The site on this target, a cyanobacterial PilT domain protein, is a largely helical surface where aromatic and aliphatic side chains sit among serines, glutamines and an arginine. The chemical problem is to cover the greasy parts without stranding polar groups away from water. Every structure here is a computer model, and every verdict on binding comes from calculation rather than experiment.

Target sequence: MRVLLDTNIILDFALERHSFYSNTIQVFSFIYQKQIEGYLSASTFSDLYYIIRKDKGRASALSLLNRIVTFCQVATVDSTTINIALTANFRDFEDAIQYSAAVLNHLDAIITRNPRDFPVATPRIITPEELIQELTNTL

Starting binder, a 68-residue miniprotein: QSEKEKEFLDFLIRPIIKLLEDAIKKGDKKQAGPLFKVLDRLAEHTTDEDIREEVKKIKEAVEEFLSQ

The predicted pose of the binder on its target:
Amino acid sequence: MRVLLDTNIILDFALERHSFYSNTIQVFSFIYQKQIEGYLSASTFSDLYYIIRKDKGRASALSLLNRIVTFCQVATVDSTTINIALTANFRDFEDAIQYSAAVLNHLDAIITRNPRDFPVATPRIITPEELIQELTNTL
Amino acid sequence: QSEKEKEFLDFLIRPIIKLLEDAIKKGDKKQAGPLFKVLDRLAEHTTDEDIREEVKKIKEAVEEFLSQ
């Protein structure tokens, strides 16, 4: 299963966000074990860097992002991605870009804490809890 | 295998050990179960002796905790 990780999933991991950190650690563990293929939208990296840098400093932010791209792939964002996102009519334009990148890269799901941010029938919109239950209950 | 793979594995294992320790202290069996399953699978890949010893200790503690 090839999945796009929403920006907040990455931030939960990077910033060790208390209520969510357990879930995102397990998601990255599934990626390490190659049970799923993790993707990040190319569009999210600028926001990730600035947010993580404010909390952990420049060197730590770059080190963490470098670690993430060792095991996750980057979903391409080009002019076609942007054109689709501009017409998708999402509440949050950044979410529209992530959705468009997932579609154009033929990803199977988007992993997000907030499924209402992705008001689409396809790809699958899955919470971290639902993904964990799906992968651990079939084991 | 690679130094980057080892670093990432250690980066995952260490927080899971802490989360399991906290779950035991809080008596939270519901959180401990899934975390223990994930740790058990990851531990198959570590070659670091210090991490192996930490994993062995937490596994024993978790197994005792879950059996209560």
């Amino acid at each position: 299963m090839r999945v796009l990780l929403d920006t907040n999933i990455i931030l939960d991991f990077a910033l060790e966000r208390h209520s969510f950190y357990s879930n995102t650690i397990q998601v990255f563990s599934f990626i390490y074990q190659k049970q799923i293929e993790g993707y990040l939208s190319a569009s999210t990296f600028s926001d990730l860097y600035y947010i993580i840098r404010k909390d952990k400093g420049r060197a730590s932010a770059l080190s963490l992002l470098n670690r993430i791209v060792t095991f996750c792939q980057v979903a391409t964002v080009d002019s076609t991605t942007i054109n689709i996102a501009l017409t998708a009519n999402f509440r949050d334009f950044e979410d529209a870009i992530q959705y468009s990148a997932a579609v154009l890269n033929h990803l199977d799901a988007i992993i997000t804490r907030n499924p209402r941010d992705f008001p689409v029938a396809t790809p699958r919109i899955i919470t971290p809890e639902e993904l964990i239950q799906e992968l651990t209950n079939t084991l | 295998q690679s130094e980057k793979e080892k670093e990432f594995l250690d980066f995952l294992i260490r927080p899971i050990i802490k989360l399991l320790e906290d779950a035991i202290k809080k008596g939270d069996k519901k959180q401990a179960g899934p975390l223990f399953k994930v740790l058990d699978r990851l531990a198959e890949h570590t070659t670091d002796e210090d991490i192996r010893e930490e994993v062995k200790k937490i596994k024993e503690a978790v197994e005792e905790f879950l059996s209560q």

The binder's first helix runs along the target's F13, Y21, I25, F28, Y32 and F71, while its second meets the stretch from Q26 to Q33. Each round tests one mutation on the template, meaning the best design so far.

## Round 1: position 8

With F to Q at position 8, the predicted bond with the target is stronger than in the starting design. In the binder's first helix, F8 lies against the target's F28, Y32, R67 and F71. Glutamine keeps Y32 and F71 and adds a hydrogen bond to the target's T70 backbone. The binder's F11 and L12 now reach F71 too, while its E5 lets go of it. A slimmer, polar side chain may let these neighbors settle closer. Q8 enters the template.

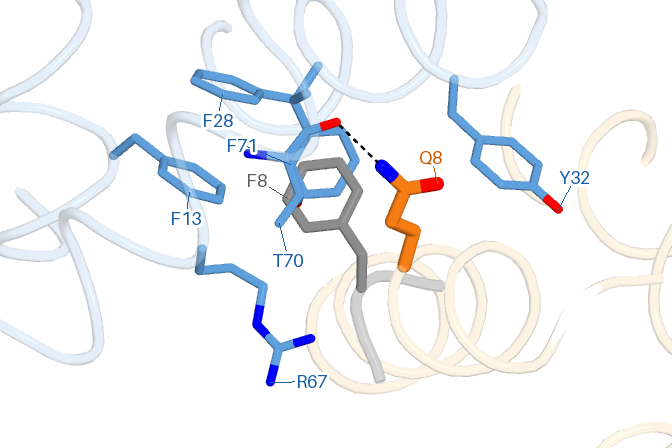
F to Q at position 8 beside the target's F28, Y32, T70 and F71, with the old side chain gray, the new one orange and target residues blue. In every panel, a dashed line is a polar contact in that particular model; some don't hold up in repeat predictions, and the text doesn't count them.

## Round 2: position 34

The variant with P to H at position 34 should bind less tightly than the template. This second-helix proline only grazes the target's Q26, and histidine finds no lasting partner. So small a contact change hardly explains the result, though proline may help shape this part of the helix. P34 stays.

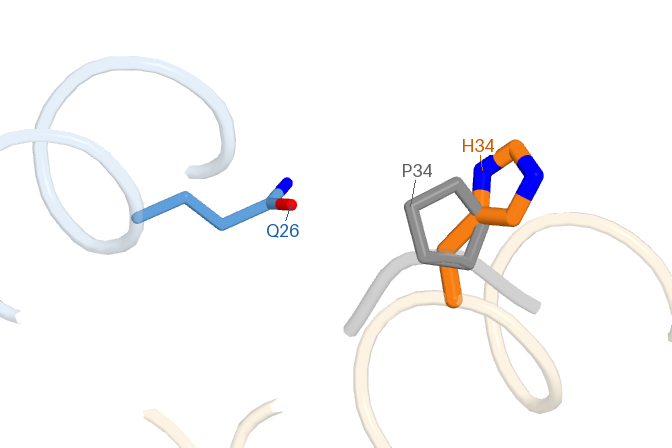
P to H at position 34, near the target's Q26.

## Round 3: position 12

After L to D at position 12, the modelled interface is plausibly far less stable. The binder's L12 nestles among the target's F28, S29, Y32 and F71, and with aspartate the model cannot place the binder reliably. Burying a carboxylate among aromatic rings is costly, which is the likely cause. Leucine is kept.

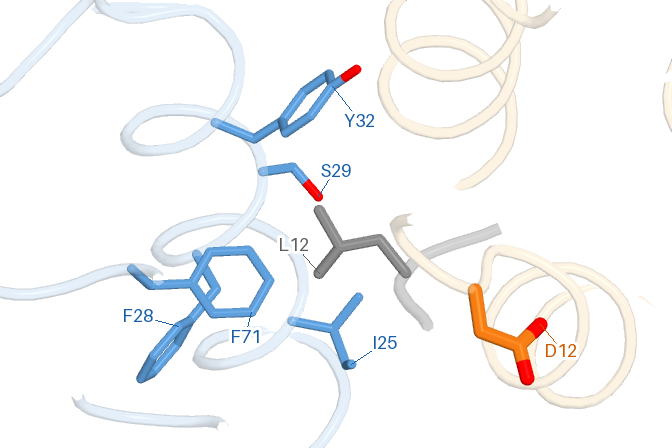
L to D at position 12, overlaid on the earlier design's pose, with the target's F28, S29, Y32 and F71.

## Round 4: position 4

In the variant with K to G at position 4, the computed bond is weaker than the template's. The binder's K4 rests against the target's T70, a contact glycine cannot hold. The binder's F11 picks up the target's L64, but Q8 loses its hydrogen bond and L12 slips off S29 and F71. Glycine may also loosen the start of the helix. K4 remains.

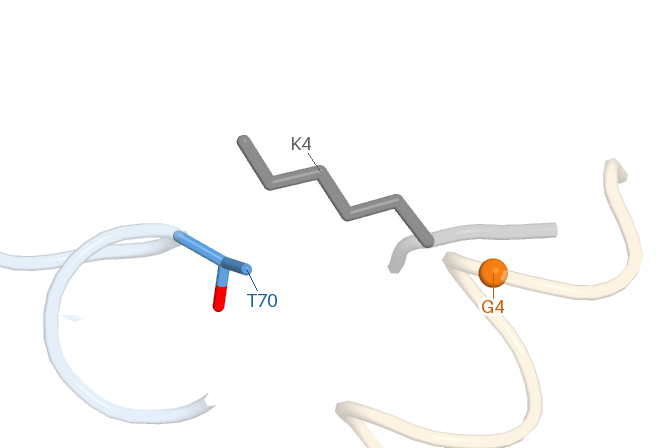
K to G at position 4, beside the target's T70.

## Round 5: position 35

Changing L to G at position 35 is expected to loosen binding. The second-helix leucine leans on the target's Q26, whereas glycine has no stable contact. Farther along, the binder's V38 leaves F30 and L42 leaves Q33, although F11 gains L64. The leucine seems to help seat this helix, and it stays.

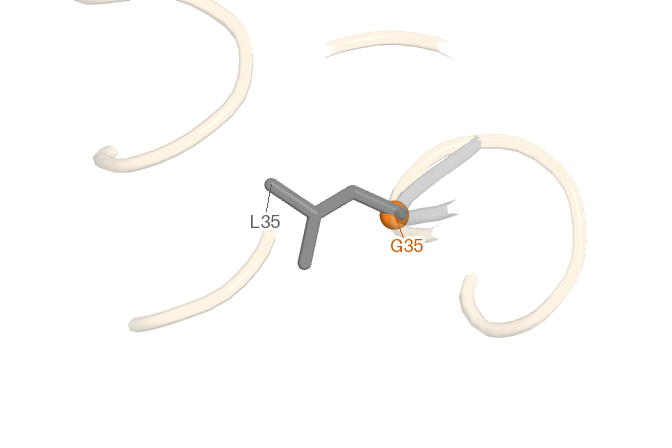
L to G at position 35, with the old binder overlaid on the new pose and no target residue close enough to draw.

## Round 6: position 42

The predicted interface after L to I at position 42 is plausibly less stable. The binder's L42 spans the target's S29, Y32 and Q33, but isoleucine reaches only Y32. The same helix also loses its L35 contact with Q26 and its V38 contact with F30. These side chains are isomers, so shape probably matters: isoleucine branches closer to the backbone. L42 is retained.

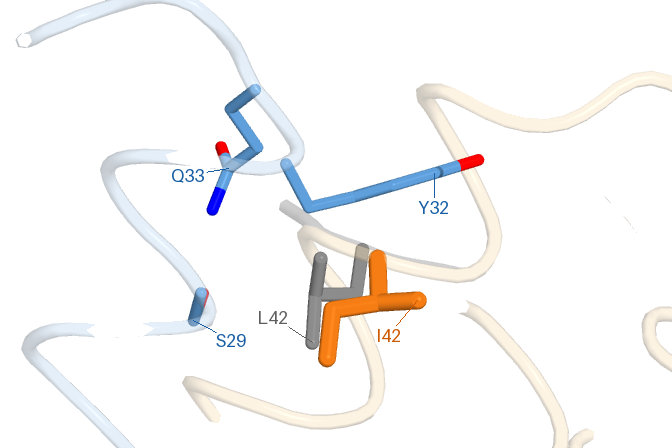
L to I at position 42, with the target's S29, Y32 and Q33.

## Round 7: position 5

With E to L at position 5, the predicted bond is much weaker than the template's. The binder's E5 only brushes the target's Y32, yet the leucine variant has no dependable modelled position on the target. The contacts do not account for this. Losing a charge near the target's K34 could contribute, but that is a guess. E5 stays.

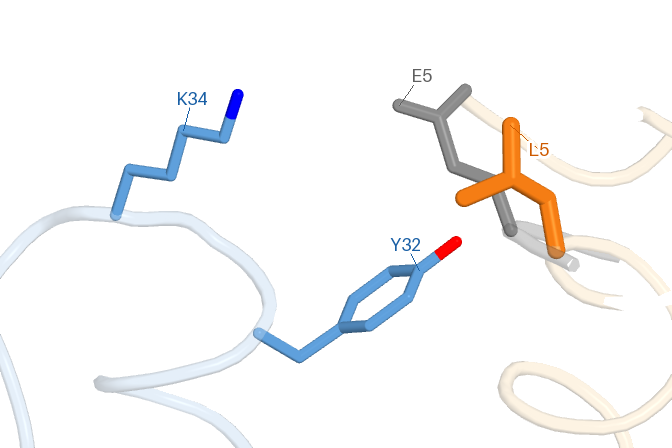
E to L at position 5, near the target's Y32 and K34.

## Round 8: position 35

The variant with L to A at position 35 should hold the target less tightly in the model. As with glycine, the contact with the target's Q26 disappears, the binder's V38 leaves F30, and F11 gains L64. Alanine suits helices well, so the two results together suggest that leucine's reach matters, beyond any backbone flexibility. The template is unchanged.

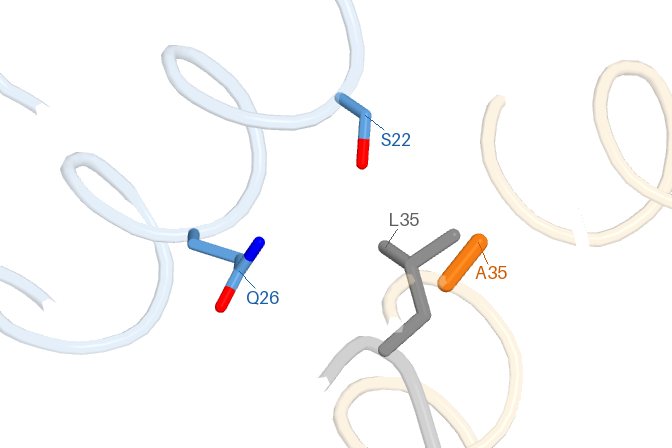
L to A at position 35, with the target's S22 and Q26.

## Round 9: position 45

After H to Y at position 45, the computed interface is plausibly less stable. The second-helix histidine sits against the target's Y32, and tyrosine adds Q33. Meanwhile, on the first helix, L12 loses the target's S29 and F71, and P15 loses Y21. The larger ring may tilt the binder, trading central packing for a contact at the edge. H45 is kept.

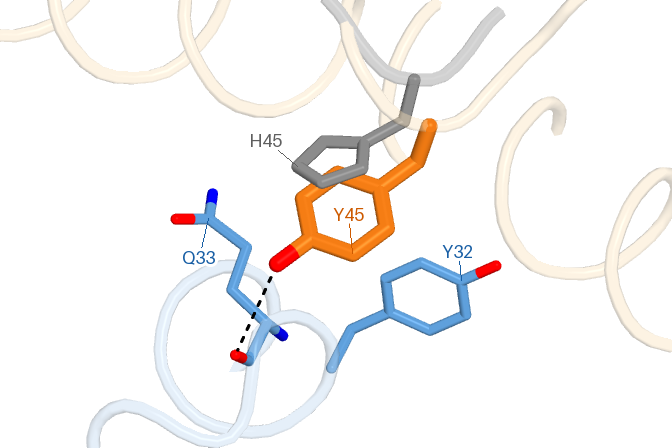
H to Y at position 45, beside the target's Y32 and Q33.

## Round 10: position 41

In the variant with R to I at position 41, the modelled bond is about as strong as the template's. The binder's arginine reaches the target's terminal L139, while the shorter isoleucine meets Q33 instead. The binder's K4 gains a hydrogen bond to the T70 backbone, and V38 loses F30. These changes seem to cancel, so R41 stays.

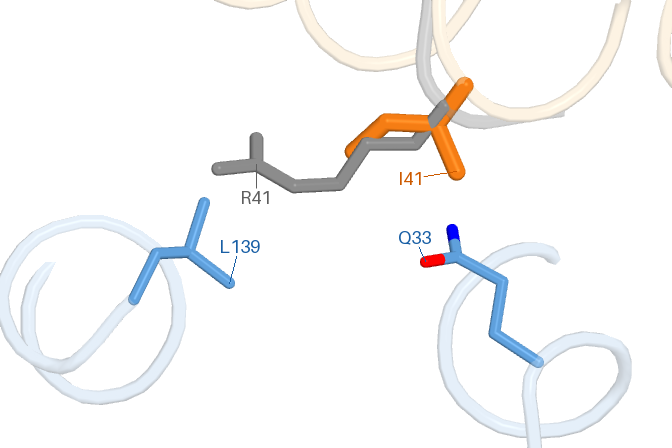
R to I at position 41, with the target's Q33 and L139.

## Round 11: position 7

Swapping E to S at position 7 should give looser predicted binding. Either side chain at this first-helix position only skims the target's R67. With serine, however, the binder's Q8 loses its hydrogen bond to T70, and L12 loses S29 and F71. Glutamate may offer a favorable charge near the arginine even without firm contact. E7 remains.

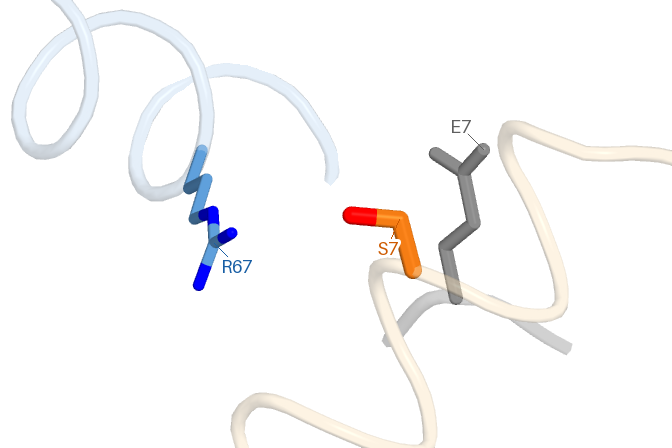
E to S at position 7, near the target's R67.

## Round 12: position 7

The modelled interface after E to F at position 7 is plausibly less stable. Phenylalanine lies against the target's R67 and T70, more contact than glutamate makes, and the binder's E5 settles onto Y32, though V38 leaves F30. A small polar residue and a large aromatic one both fall short here, consistent with the negative charge being useful. The template keeps E7.

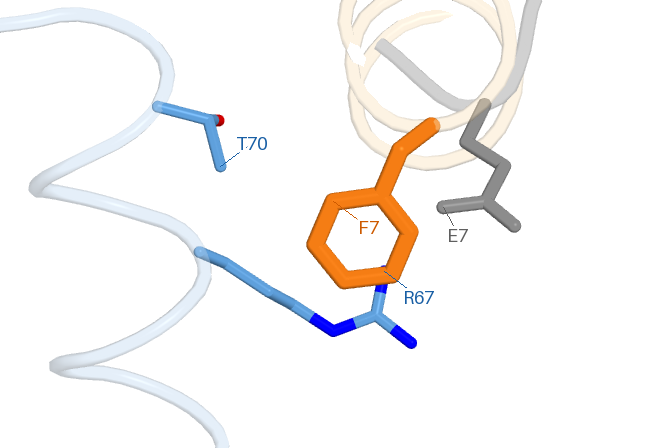
E to F at position 7, with the target's R67 and T70.

## Round 13: position 38

With V to S at position 38, the predicted bond roughly matches the template's. The second-helix valine touches the target's Q26 and F30, whereas serine just skirts Q26. The binder's Q1 gains a hydrogen bond to Y32, and L12 loses S29. Either the valine contributes little or the new bond compensates. V38 is retained.

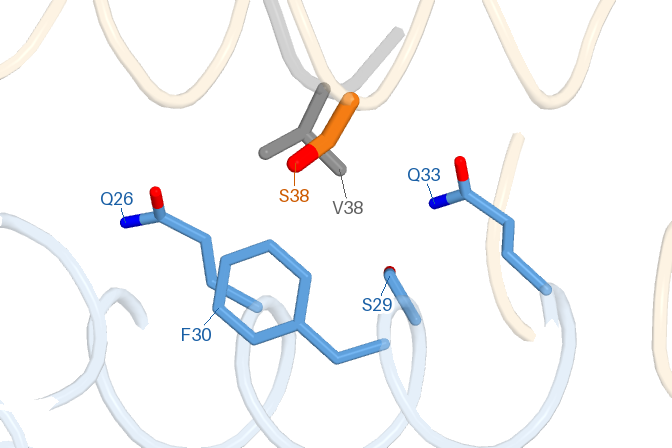
V to S at position 38, with the target's Q26 and F30.

## Round 14: position 11

The variant with F to Y at position 11 is predicted to bind far more tightly than the template. Both rings lie against the target's F13, R67 and F71, and the binder's L12 now also reaches F13. Tyrosine's hydroxyl may suit the border between aromatic rings and an arginine, but no new hydrogen bond from it appears, so the contacts only partly explain the size of the gain. Y11 joins Q8 in the template.

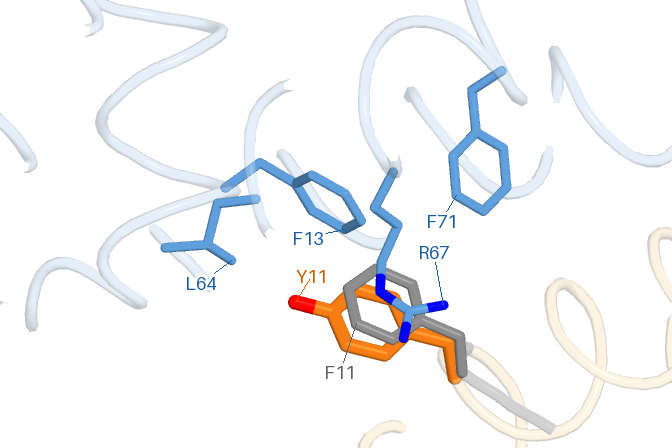
F to Y at position 11, among the target's F13, L64, R67 and F71.

## Round 15: position 34

After P to Q at position 34, the computed interface is plausibly about as stable as before. In the current template, the binder's P34 meets I132 and T138 near the target's C-terminus. Glutamine keeps only I132, and the binder's R41 loses Q33. Proline therefore looks dispensable here, although the earlier histidine result came from a different template. With nothing gained, P34 stays.

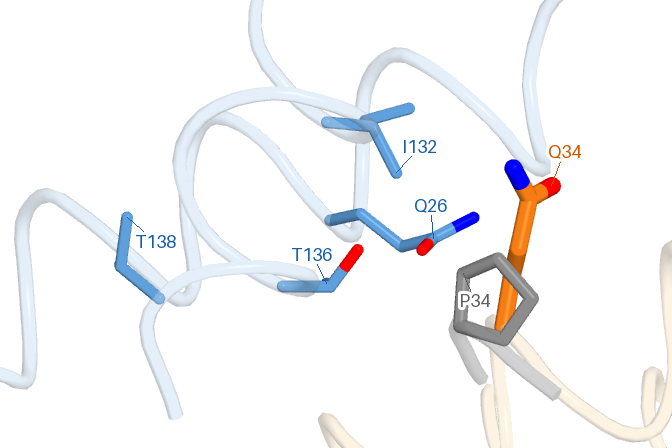
P to Q at position 34, with the target's I132, T136 and T138.

## Round 16: position 19

In the variant with L to S at position 19, the predicted bond is far weaker than the template's. This first-helix leucine covers the target's Y21 and S22, and serine holds neither. The binder also loses hydrogen bonds from Q8 to T70 and from K37 to the T136 backbone, plus the P34 contact with I132. Such scattered losses suggest that L19 is a hydrophobic anchor for the whole pose. It is kept.

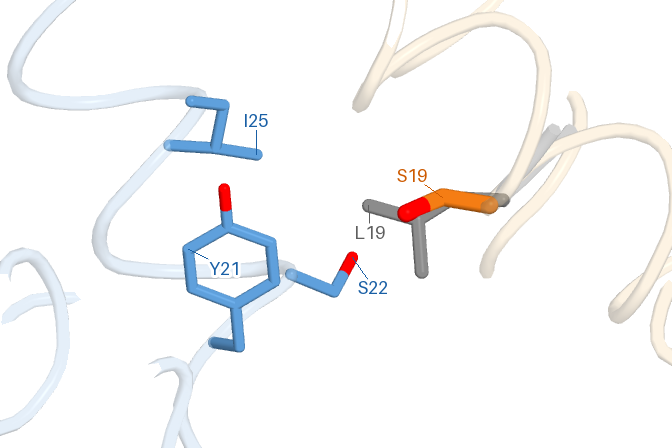
L to S at position 19, with the target's Y21, S22 and I25.

## Round 17: position 16

Trimming I to V at position 16 should reduce the modelled affinity. The binder's I16 sits firmly against the target's I25, while valine, one carbon shorter, only grazes I25 and S29. The binder's L12 picks up I25, but a backbone hydrogen bond between its E5 and the target's Y32 is lost. The extra carbon probably completes a snug fit. I16 remains.

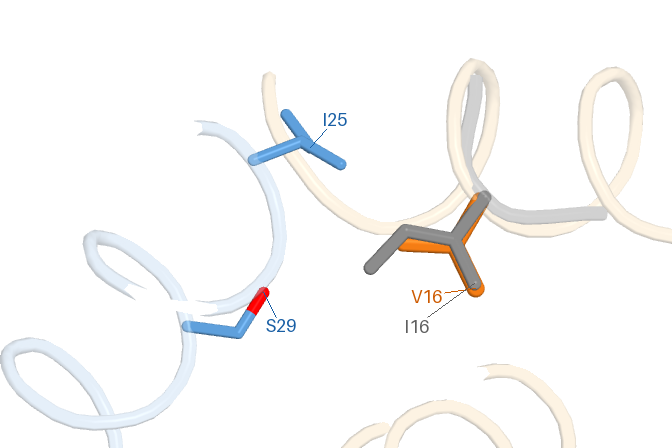
I to V at position 16, beside the target's I25 and S29.

## Round 18: position 11

The predicted interface after Y to M at position 11 is plausibly less stable. Methionine still meets the target's F13, R67 and F71, but the backbone hydrogen bond between the binder's E5 and the target's Y32 disappears. A flexible chain probably fills this spot less well than a flat ring, and like phenylalanine it lacks the hydroxyl. Y11 stays.

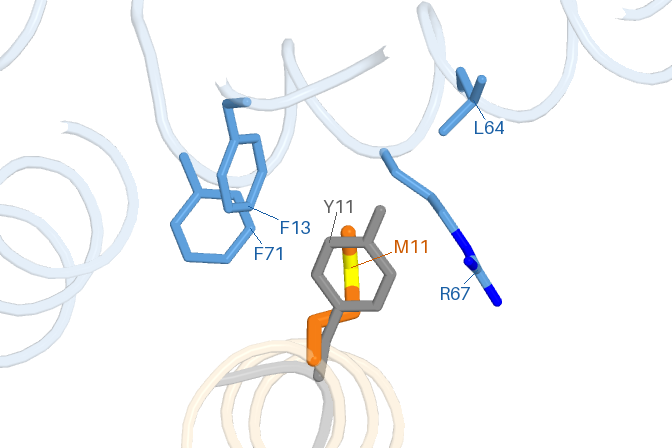
Y to M at position 11, among the target's F13, L64, R67 and F71.

## What this target wants

The best design is the round 14 template, carrying F to Q at position 8 and F to Y at position 11. Its interface is modelled with confidence, and it is predicted to bind far better than the starting design.

Final binder: QSEKEKEQLDYLIRPIIKLLEDAIKKGDKKQAGPLFKVLDRLAEHTTDEDIREEVKKIKEAVEEFLSQ

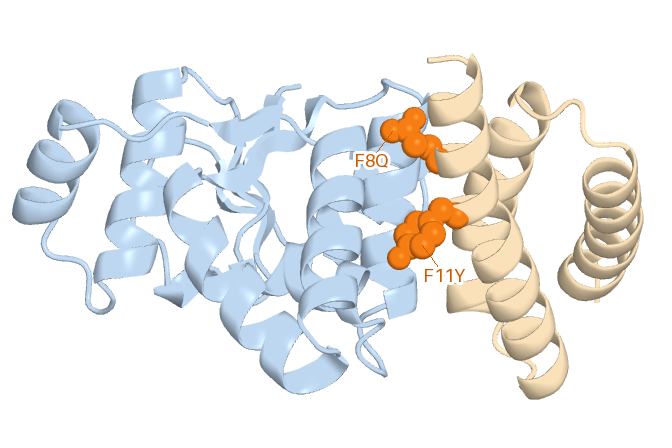
The whole final complex, with the target pale blue, the binder pale orange and the side chains that differ from the start as orange spheres.

The predictions favor a first helix with a hydrophobic spine: L12 against the target's F13, F28, Y32 and F71, I16 against I25, and L19 over Y21 and S22. Beside that spine, they favor side chains with polar ends: tyrosine at 11 by the target's R67, and glutamine at 8 to hydrogen bond with T70. The binder's K4, E5 and E7 are worth keeping despite their modest contacts.

On the second helix, the models prefer leucine at 35 to reach the target's Q26, leucine at 42 across S29, Y32 and Q33, and histidine over tyrosine at 45. Positions 34, 38 and 41 each tolerate a substitution, without predicted gain.

Above all, the predictions argue against a buried charge at 12, a small polar residue at 19 and leucine in place of glutamate at 5. They also discourage shortening the side chains at 4, 16 and 35, or adding rings at 7 and enlarging the one at 45 merely to touch more of the target.